# Reading a minibinder interface on a barstar family protein

The surface this binder covers combines the target's N-terminal segment with a hydrophobic patch of tryptophan and leucines, bordered by charged side chains and exposed backbone. The target is a barstar family protein from Pseudomonadota, and the binder is a 65-residue, three-helix miniprotein.

Target sequence: MFTEADCQGRPDWHLLQNGAVNLFHDPEILARARADLASLGYELAEISCRESMSSFERQFSDLLHWEDQFGYAPWSGKLDALNDGMRDYPFGASERSALVIDGFHRLASKDAAYAHGLLDILESAARDHLLFGRTLVALIQTDDRSYHASGLGARRANWNSREWRPLRPYD

Starting binder: SEENDFLFALMLKQIFNSPNVEFSPEFIERLEKAVEEYEKNGVSEETLEMMRGLFKEFLELLRRQ

Backbone model:
């Protein structure tokens, strides 16, 4: 039987137990999470919000093989279409993927409702894929330490526990 | 398999970590039976299917929220 200790020994347990959307500020903390997931065979997909919106949309389109799915490209930036695109997320043979989104504060500061809707789509897709044994985790980097995303299917995006280091009893 | 154990545990944990979802007594009873079966016999195809069924209902409850 898989014990609580066995679960806590896997780095991905801590990123998935409350939901799949995870917030990061410190690039070294994010880099460690990426390395841990890679060591477990996760395929890493990386996109950035630090450039233009059209660049972000193109990166997401490439990640999702958008033209193969829908017969056109790039994704228009509409969230309803993204929701459909995430349903057929292109997992590799491991059936484990980490979606890394860098500079999310750029999107959130421009359109907070859109940014929240995007995270809600990611959480929903991750739960749907988990039902079929496919593991999708979202690693969301933001320079905005005050960012808060509640209501992601009755869950909230959690800050990686190392971002709370001053508040942990042992630290 | 160890992966199926992890998937069972993860689905169970996500259900428990849902602070704003109201579960029926029937759902809770089925969840307890699935955990009891897992503790007795480990993960089997039957035990994993019990959890998948519960997790699917959980996802439907989340959509209603």
């Amino acid at each position: 039987m898989f014990t609580e200790a066995d679960c806590q020994g896997r780095p991905d347990w801590h990123l998935l137990q409350n939901g799949a959307v995870n917030l990061f500020h410190d690039p070294e903390i994010l880099a460690r999470a990426r390395a841990d997931l890679a060591s477990l065979g996760y395929e890493l997909a990386e996109i950035s919000c630090r450039e233009s919106m059209s660049s972000f949309e193109r990166q997401f389109s490439d990640l999702l093989h958008w033209e193969d799915q829908f017969g056109y490209a790039p994704w228009s930036g509409k969230l309803d279409a993204l929701n459909d695109g995430m349903r057929d997320y292109p997992f590799g043979a491991s059936e484990r993927s980490a979606l890394v989104i860098d500079g999310f504060h750029r999107l959130a500061s421009k359109d907070a409702a859109y940014a929240h809707g995007l995270l809600d789509i990611l959480e929903s897709a991750a739960r749907d894929h988990l039902l079929f044994g496919r593991t999708l985790v979202a690693l969301i980097q933001t320079d905005d330490r005050s960012y808060h995303a509640s209501g992601l299917g009755a869950r909230r995006a959690n800050w990686n526990s190392r971002e709370w280091r001053p508040l942990r009893p042992y630290d | 398999s160890e992966e199926n154990d992890f998937l069972f545990a993860l689905m169970l944990k996500q259900i428990f970590n849902s602070p704003n979802v109201e579960f029926s007594p029937e759902f809770i009873e089925r969840l307890e039976k699935a955990v009891e079966e897992y503790e007795k016999n480990g993960v089997s195809e039957e035990t994993l299917e019990m959890m998948r069924g519960l997790f699917k209902e959980f996802l439907e409850l989340l959509r209603r929220q």

All structures and outcomes here are computed, and none of these binders was made or measured. Each round mutates the running best, initially the starting binder, and is compared with it.

## Round 1

Q: What does L10M do in the binder's first helix?

A: It is predicted to impair binding. Binder Leu10 rests against target Trp13, Leu16 and Leu130. Methionine keeps these partners and adds target Gln17, so the contacts alone do not explain the drop. Branched, less flexible leucine may simply fit better.

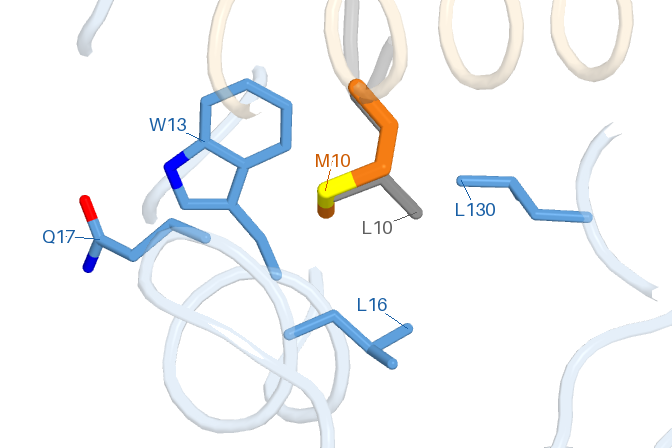
L10M beside target Trp13, Leu16, Gln17 and Leu130, with the old side chain gray, the new one orange and target residues blue. Throughout, dashed lines are the polar contacts of just the one model drawn; a bond that most other predictions lack is treated as absent in the text.

## Round 2

Q: How does E3R/D5S fare near the binder's N-terminus?

A: It ranks higher and becomes the running best. Binder Glu3 formed salt bridges with target Arg10 and Arg96. Arginine instead hydrogen-bonds to target Thr135 and the backbones of Glu95 and Gly133, and lies against Arg96 despite their like charges. Binder Ser5 touches target Phe2 as aspartate did, and binder Lys13 gains a salt bridge to target Glu4. The new bonds plausibly help, though the two mutations share the credit.

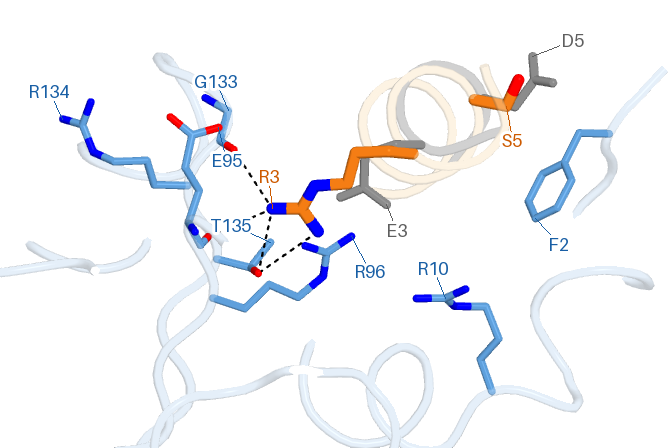
E3R/D5S with target Phe2, Arg10, Glu95, Arg96, Gly133 and Thr135.

## Round 3

Q: What follows from the charge reversal E39K in helix 2?

A: The rank is about the same, so the running best stands. Glutamate and lysine both lean on target Met1, suggesting that charge matters little here.

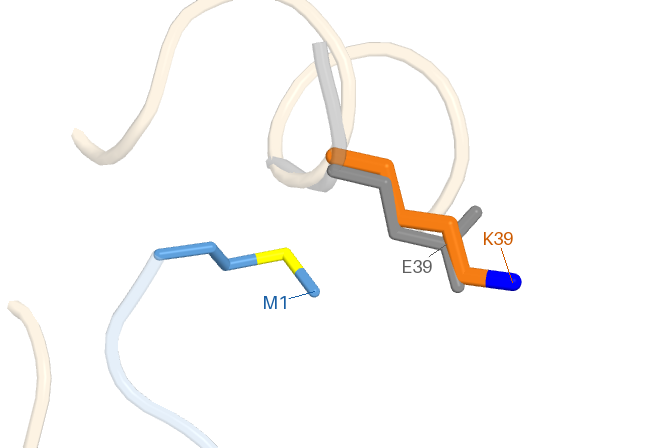
E39K beside target Met1.

## Round 4

Q: And E45D, which shortens an acidic side chain in helix 3?

A: Predicted binding is essentially unchanged, and the mutation is not kept. Neither side chain makes lasting contact with the target.

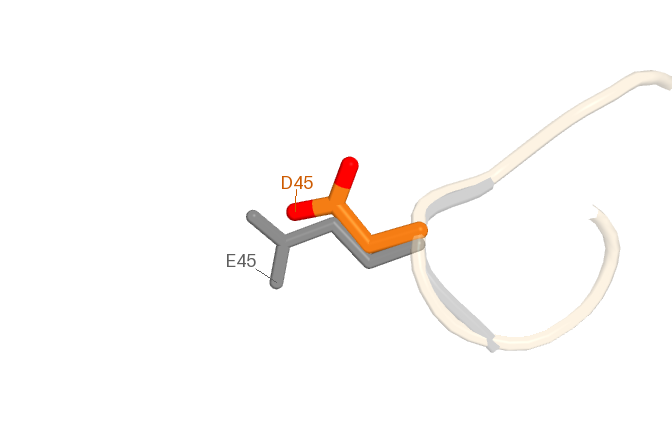
E45D, with no target residue near enough to draw.

## Round 5

Q: How does L7N in helix 1 compare?

A: This design ranks lower. Binder Leu7 sits against target Gly133, whereas asparagine only grazes Leu130, Gly133 and Thr135. Nearby contacts rearrange, and binder Arg3 loses its bond to target Thr135. A small polar group probably covers this spot less well than leucine.

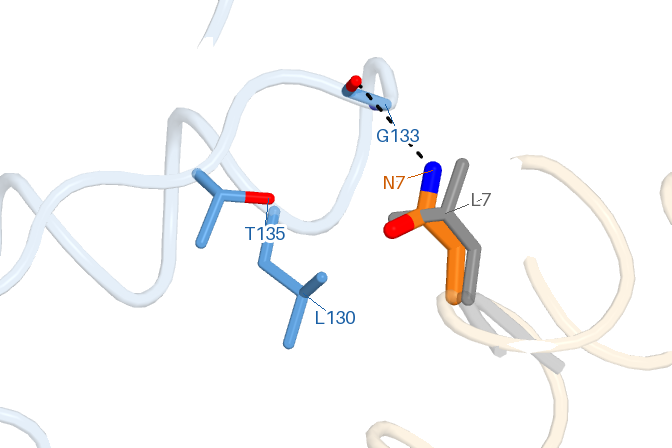
L7N near target Leu130, Gly133 and Thr135.

## Round 6

Q: What happens with K13N, farther along helix 1?

A: The mutation is predicted to impair binding. Asparagine still meets target Trp13 and bonds to the Gln17 backbone, but lysine's salt bridge to target Glu4 disappears. Binder Asn17 also loses its bonds to target Gln17 and Asn18. Lysine's reach and charge both seem useful.

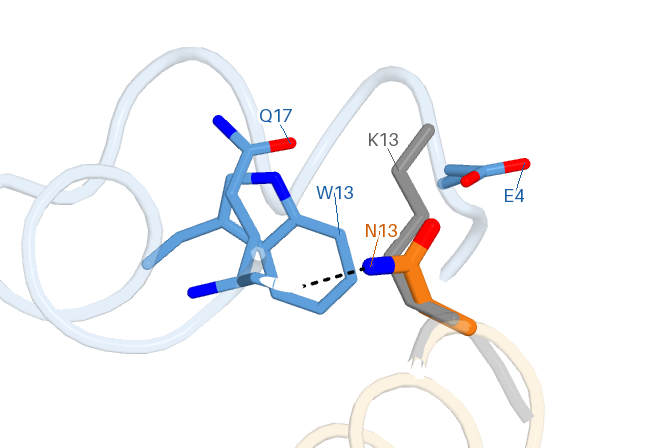
K13N with target Glu4, Trp13 and Gln17.

## Round 7

Q: Where does E39N rank?

A: It comes out roughly level and is not adopted. The shorter asparagine only brushes target Met1, so that contact appears to contribute little.

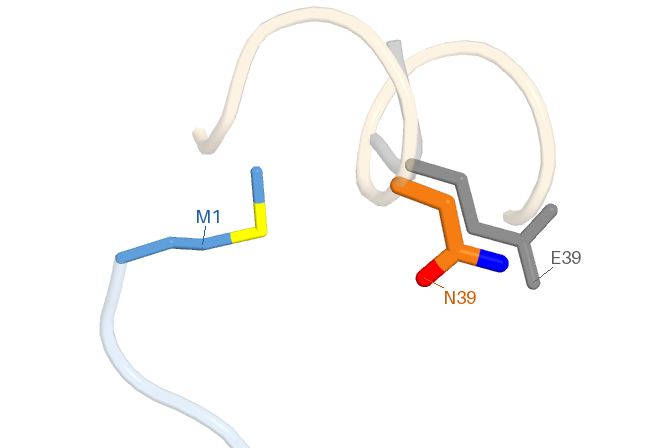
E39N near target Met1.

## Round 8

Q: What is the effect of N17W/R52S, in helices 1 and 3?

A: The pair ranks far lower. Tryptophan rests on target Asn18 without asparagine's hydrogen bonds to it and the Gln17 backbone. Serine lacks arginine's bond to the target Leu131 backbone. The binder also shifts, and its Arg3 loses several contacts. Lost polar anchoring at either site could be responsible.

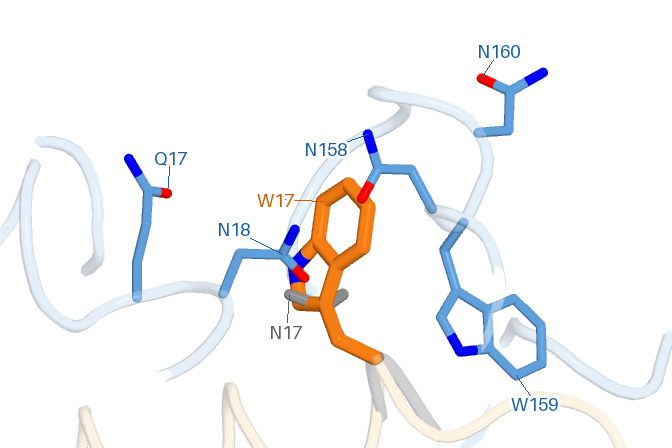
N17W near target Gln17, Asn18 and Trp159, with the old binder laid onto the new pose.

## Round 9

Q: How does R52L/R63V play out in helix 3?

A: It is predicted to impair binding greatly. Leucine touches target Leu131 but cannot hydrogen-bond to its backbone as arginine did. Valine loses the salt bridge to target Asp128 and makes no lasting contact. Both losses are plausible causes, and this round cannot separate them.

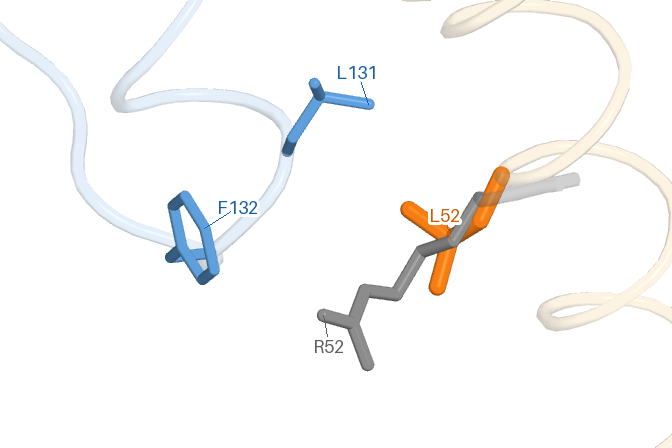
R52L beside target Leu131 and Phe132.

## Round 10

Q: What about Y38F/F55Y, which removes a hydroxyl in helix 2 and adds one in helix 3?

A: The rank hardly moves, and the running best stays. Binder Phe38 still touches target Phe2 but loses the bond to its backbone and the contact with Met1. Binder Tyr55 covers target Leu130 and Leu131 as phenylalanine did. Either ring may suffice at both sites, unless the effects cancel.

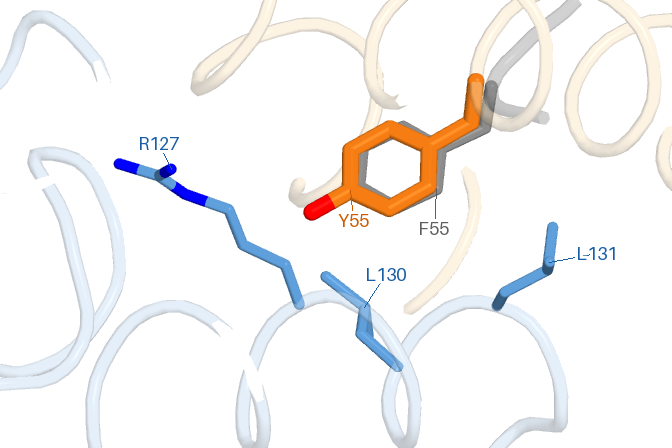
F55Y with target Arg127, Leu130 and Leu131.

## Round 11

Q: What does R3S do?

A: It ranks lower. Serine has no stable target contact, so the bonds to target Glu95, Gly133 and Thr135 vanish. Because binder Ser5 is unchanged, this shows that Arg3 contributes to the prediction, probably by reaching these polar groups.

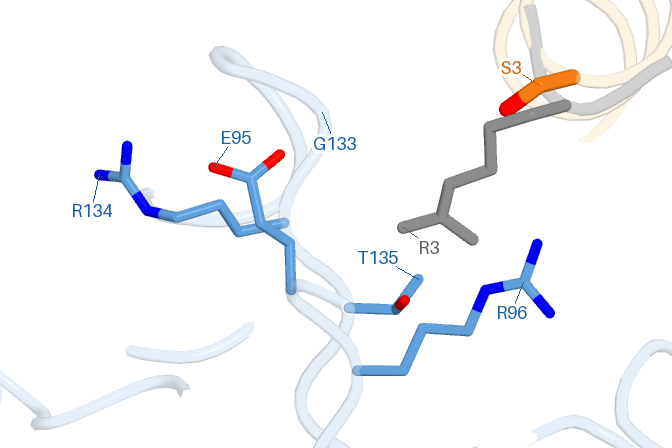
R3S near target Glu95, Arg96, Gly133 and Thr135.

## Round 12

Q: How does Q14D/L59Y, in helices 1 and 3, compare?

A: It falls far lower in rank. Aspartate trades glutamine's bond to the target Leu16 backbone for salt bridges with Arg127 and Arg155. Tyrosine stays on target Arg127, leaves Leu131, and bonds to Asp128 and the Ser124 backbone. Binder Asn17 loses its bond to target Gln17. The new polar contacts may not repay the cost of shedding water and disturbing the old fit.

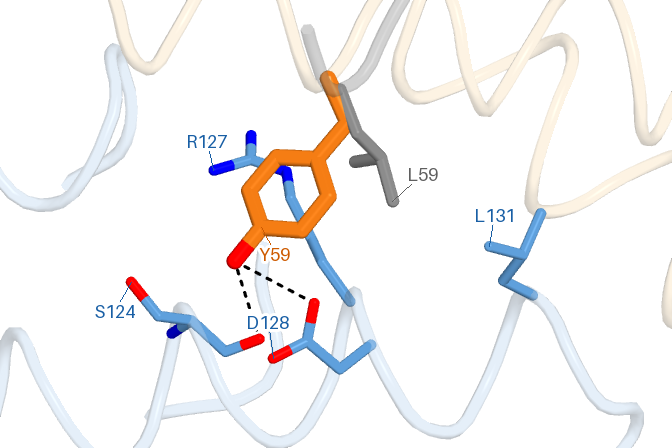
L59Y with target Ser124, Arg127, Asp128 and Leu131.

## Round 13

Q: What comes of F6I/E39R, in helices 1 and 2?

A: Together they are predicted to impair binding sharply. Binder Phe6 lies against target Arg10, Asp12 and Trp13, while isoleucine meets only Phe2 and Arg10. Binder Arg39 just skims target Met1. Position 39 has tolerated other changes, so losing the ring is the likelier cause, though it was not tried alone.

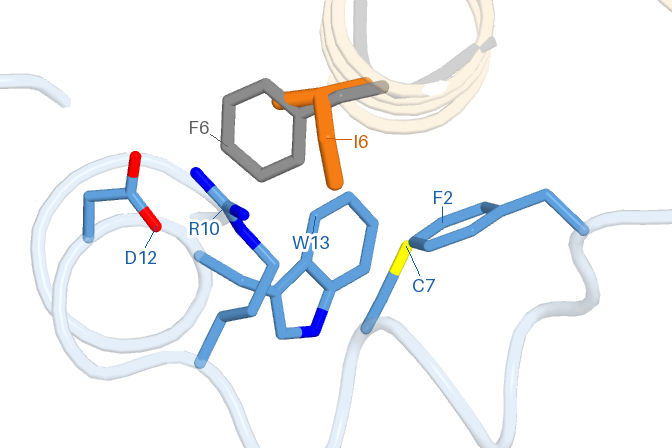
F6I among target Phe2, Cys7, Arg10, Asp12 and Trp13.

## Round 14

Q: Does E39Q change the ranking?

A: Not appreciably, and it is not carried forward. Glutamine keeps the contact with target Met1, and binder Arg52 picks up target Phe132 without evident benefit.

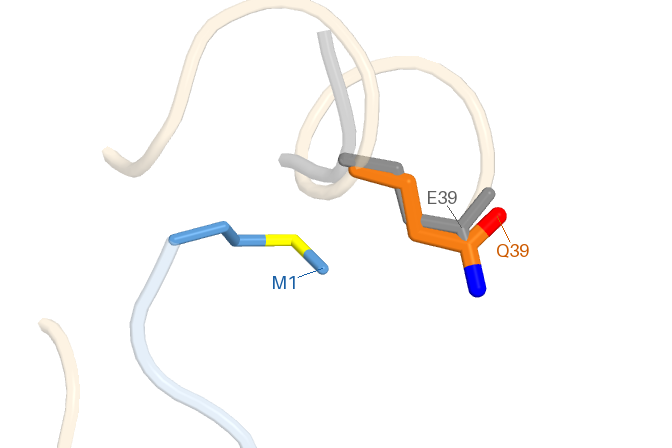
E39Q beside target Met1.

## Round 15

Q: How does R52F/K56L fare in helix 3?

A: This pair ranks much lower. Phenylalanine only grazes target Leu130 and Leu131, and arginine's backbone bond is gone. Binder Leu56 touches target Leu131 as lysine did, while binder Arg3 loses target Thr135. Every replacement of Arg52 has fared badly, which hints that its bond matters, but each came with another mutation.

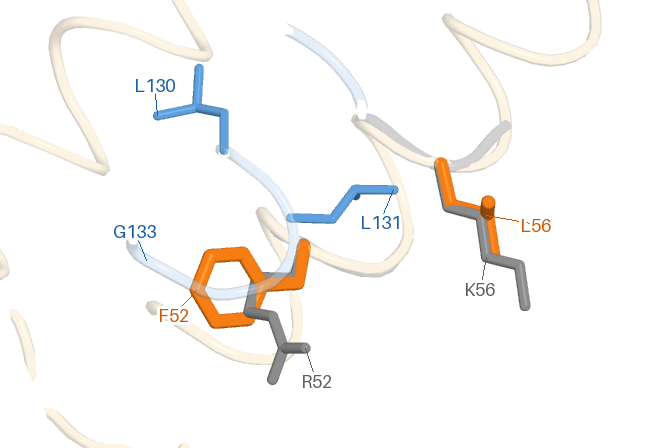
R52F/K56L near target Leu130, Leu131 and Gly133, with the old binder laid onto the new pose.

## Round 16

Q: What happens with L10M/R63H?

A: The combination is predicted to impair binding. Methionine makes the same contacts as in round 1, and histidine gives up arginine's salt bridge, scarcely reaching target Asp128. L10M already ranked lower alone, so histidine's share is unclear.

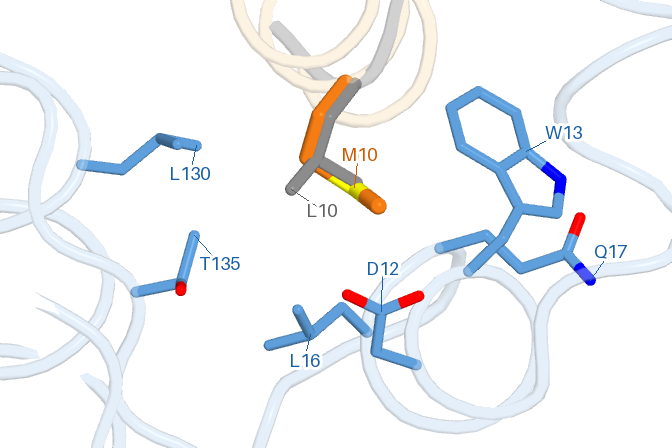
L10M among target Asp12, Trp13, Leu16, Gln17, Leu130 and Thr135.

## Round 17

Q: Where does L7F/L59F, with a ring in place of each leucine, rank?

A: It ranks far lower. Binder Phe7 touches target Leu130 as well as Gly133, and binder Phe59 stays on target Arg127 but swaps Leu131 for Ser124. Binder Arg3 gains a salt bridge to target Glu95 while losing that residue's backbone, Arg96 and Thr135. Either ring may be too bulky for the existing fit.

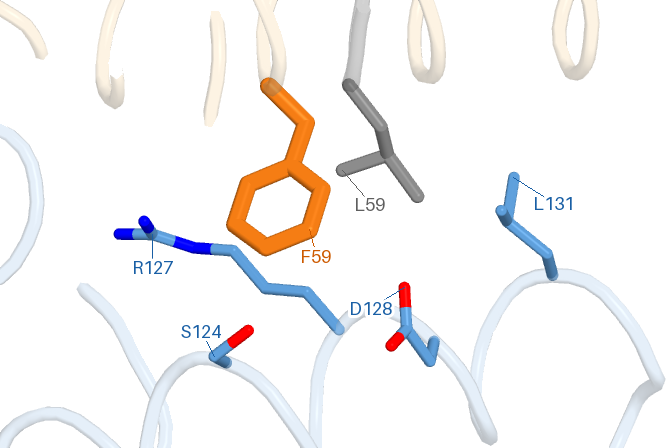
L59F with target Ser124, Arg127, Asp128 and Leu131.

## Round 18

Q: What does A9L do in helix 1?

A: It is predicted to improve binding and becomes the running best. Alanine touched only target Trp13, whereas leucine also reaches Phe2, Thr3 and Cys7. Binder Phe6 gains target Cys7, and binder Ser18 bonds to target Arg155. The larger side chain probably fills space that alanine left open.

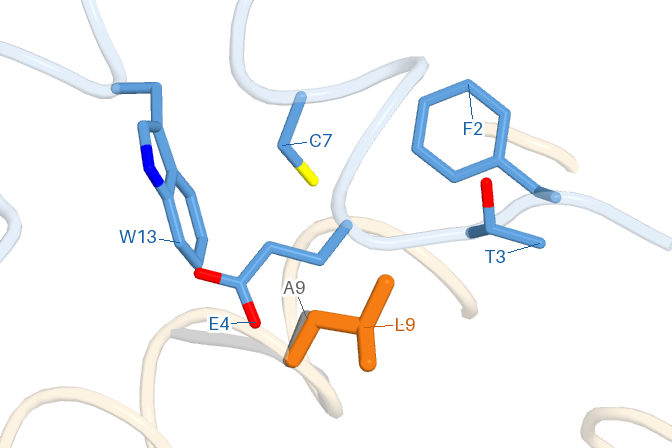
A9L with target Phe2, Thr3, Glu4, Cys7 and Trp13.

## What this target wants from a binder

The best design overall carries E3R/D5S/A9L. It ranks higher than the start, and its interface is predicted with confidence.

Final binder: SERNSFLFLLMLKQIFNSPNVEFSPEFIERLEKAVEEYEKNGVSEETLEMMRGLFKEFLELLRRQ

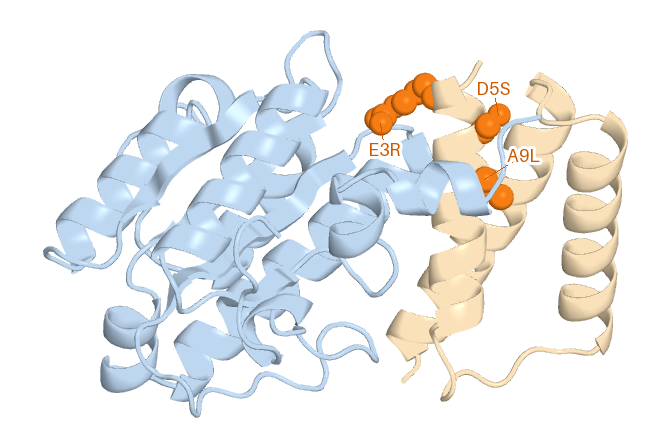
The final complex, with the target pale blue, the binder pale orange and side chains that differ from the start as orange spheres.

The predictions favor a closely fitted hydrophobic face on binder helix 1. Leu9 and Leu10, and probably the ring of Phe6, suit the area around target Trp13, while Leu7 covers target Gly133. Long basic side chains are favored alongside: binder Arg3 for target Glu95, Gly133 and Thr135, and binder Lys13 for target Glu4.

Paired mutations give less certain support for keeping binder Gln14, Asn17 and Arg52, which bond to target backbone, Leu59 against target Arg127, and Arg63 for target Asp128. Binder positions 39 and 45 tolerate the single changes tried, and 38 and 55 tolerate exchanging their rings.

The predictions disfavor short polar residues at binder positions 3, 7 and 13, methionine at 10 and, more tentatively, rings at 7, 17, 52 and 59. Added contacts do not guarantee a higher rank, especially when they displace existing ones.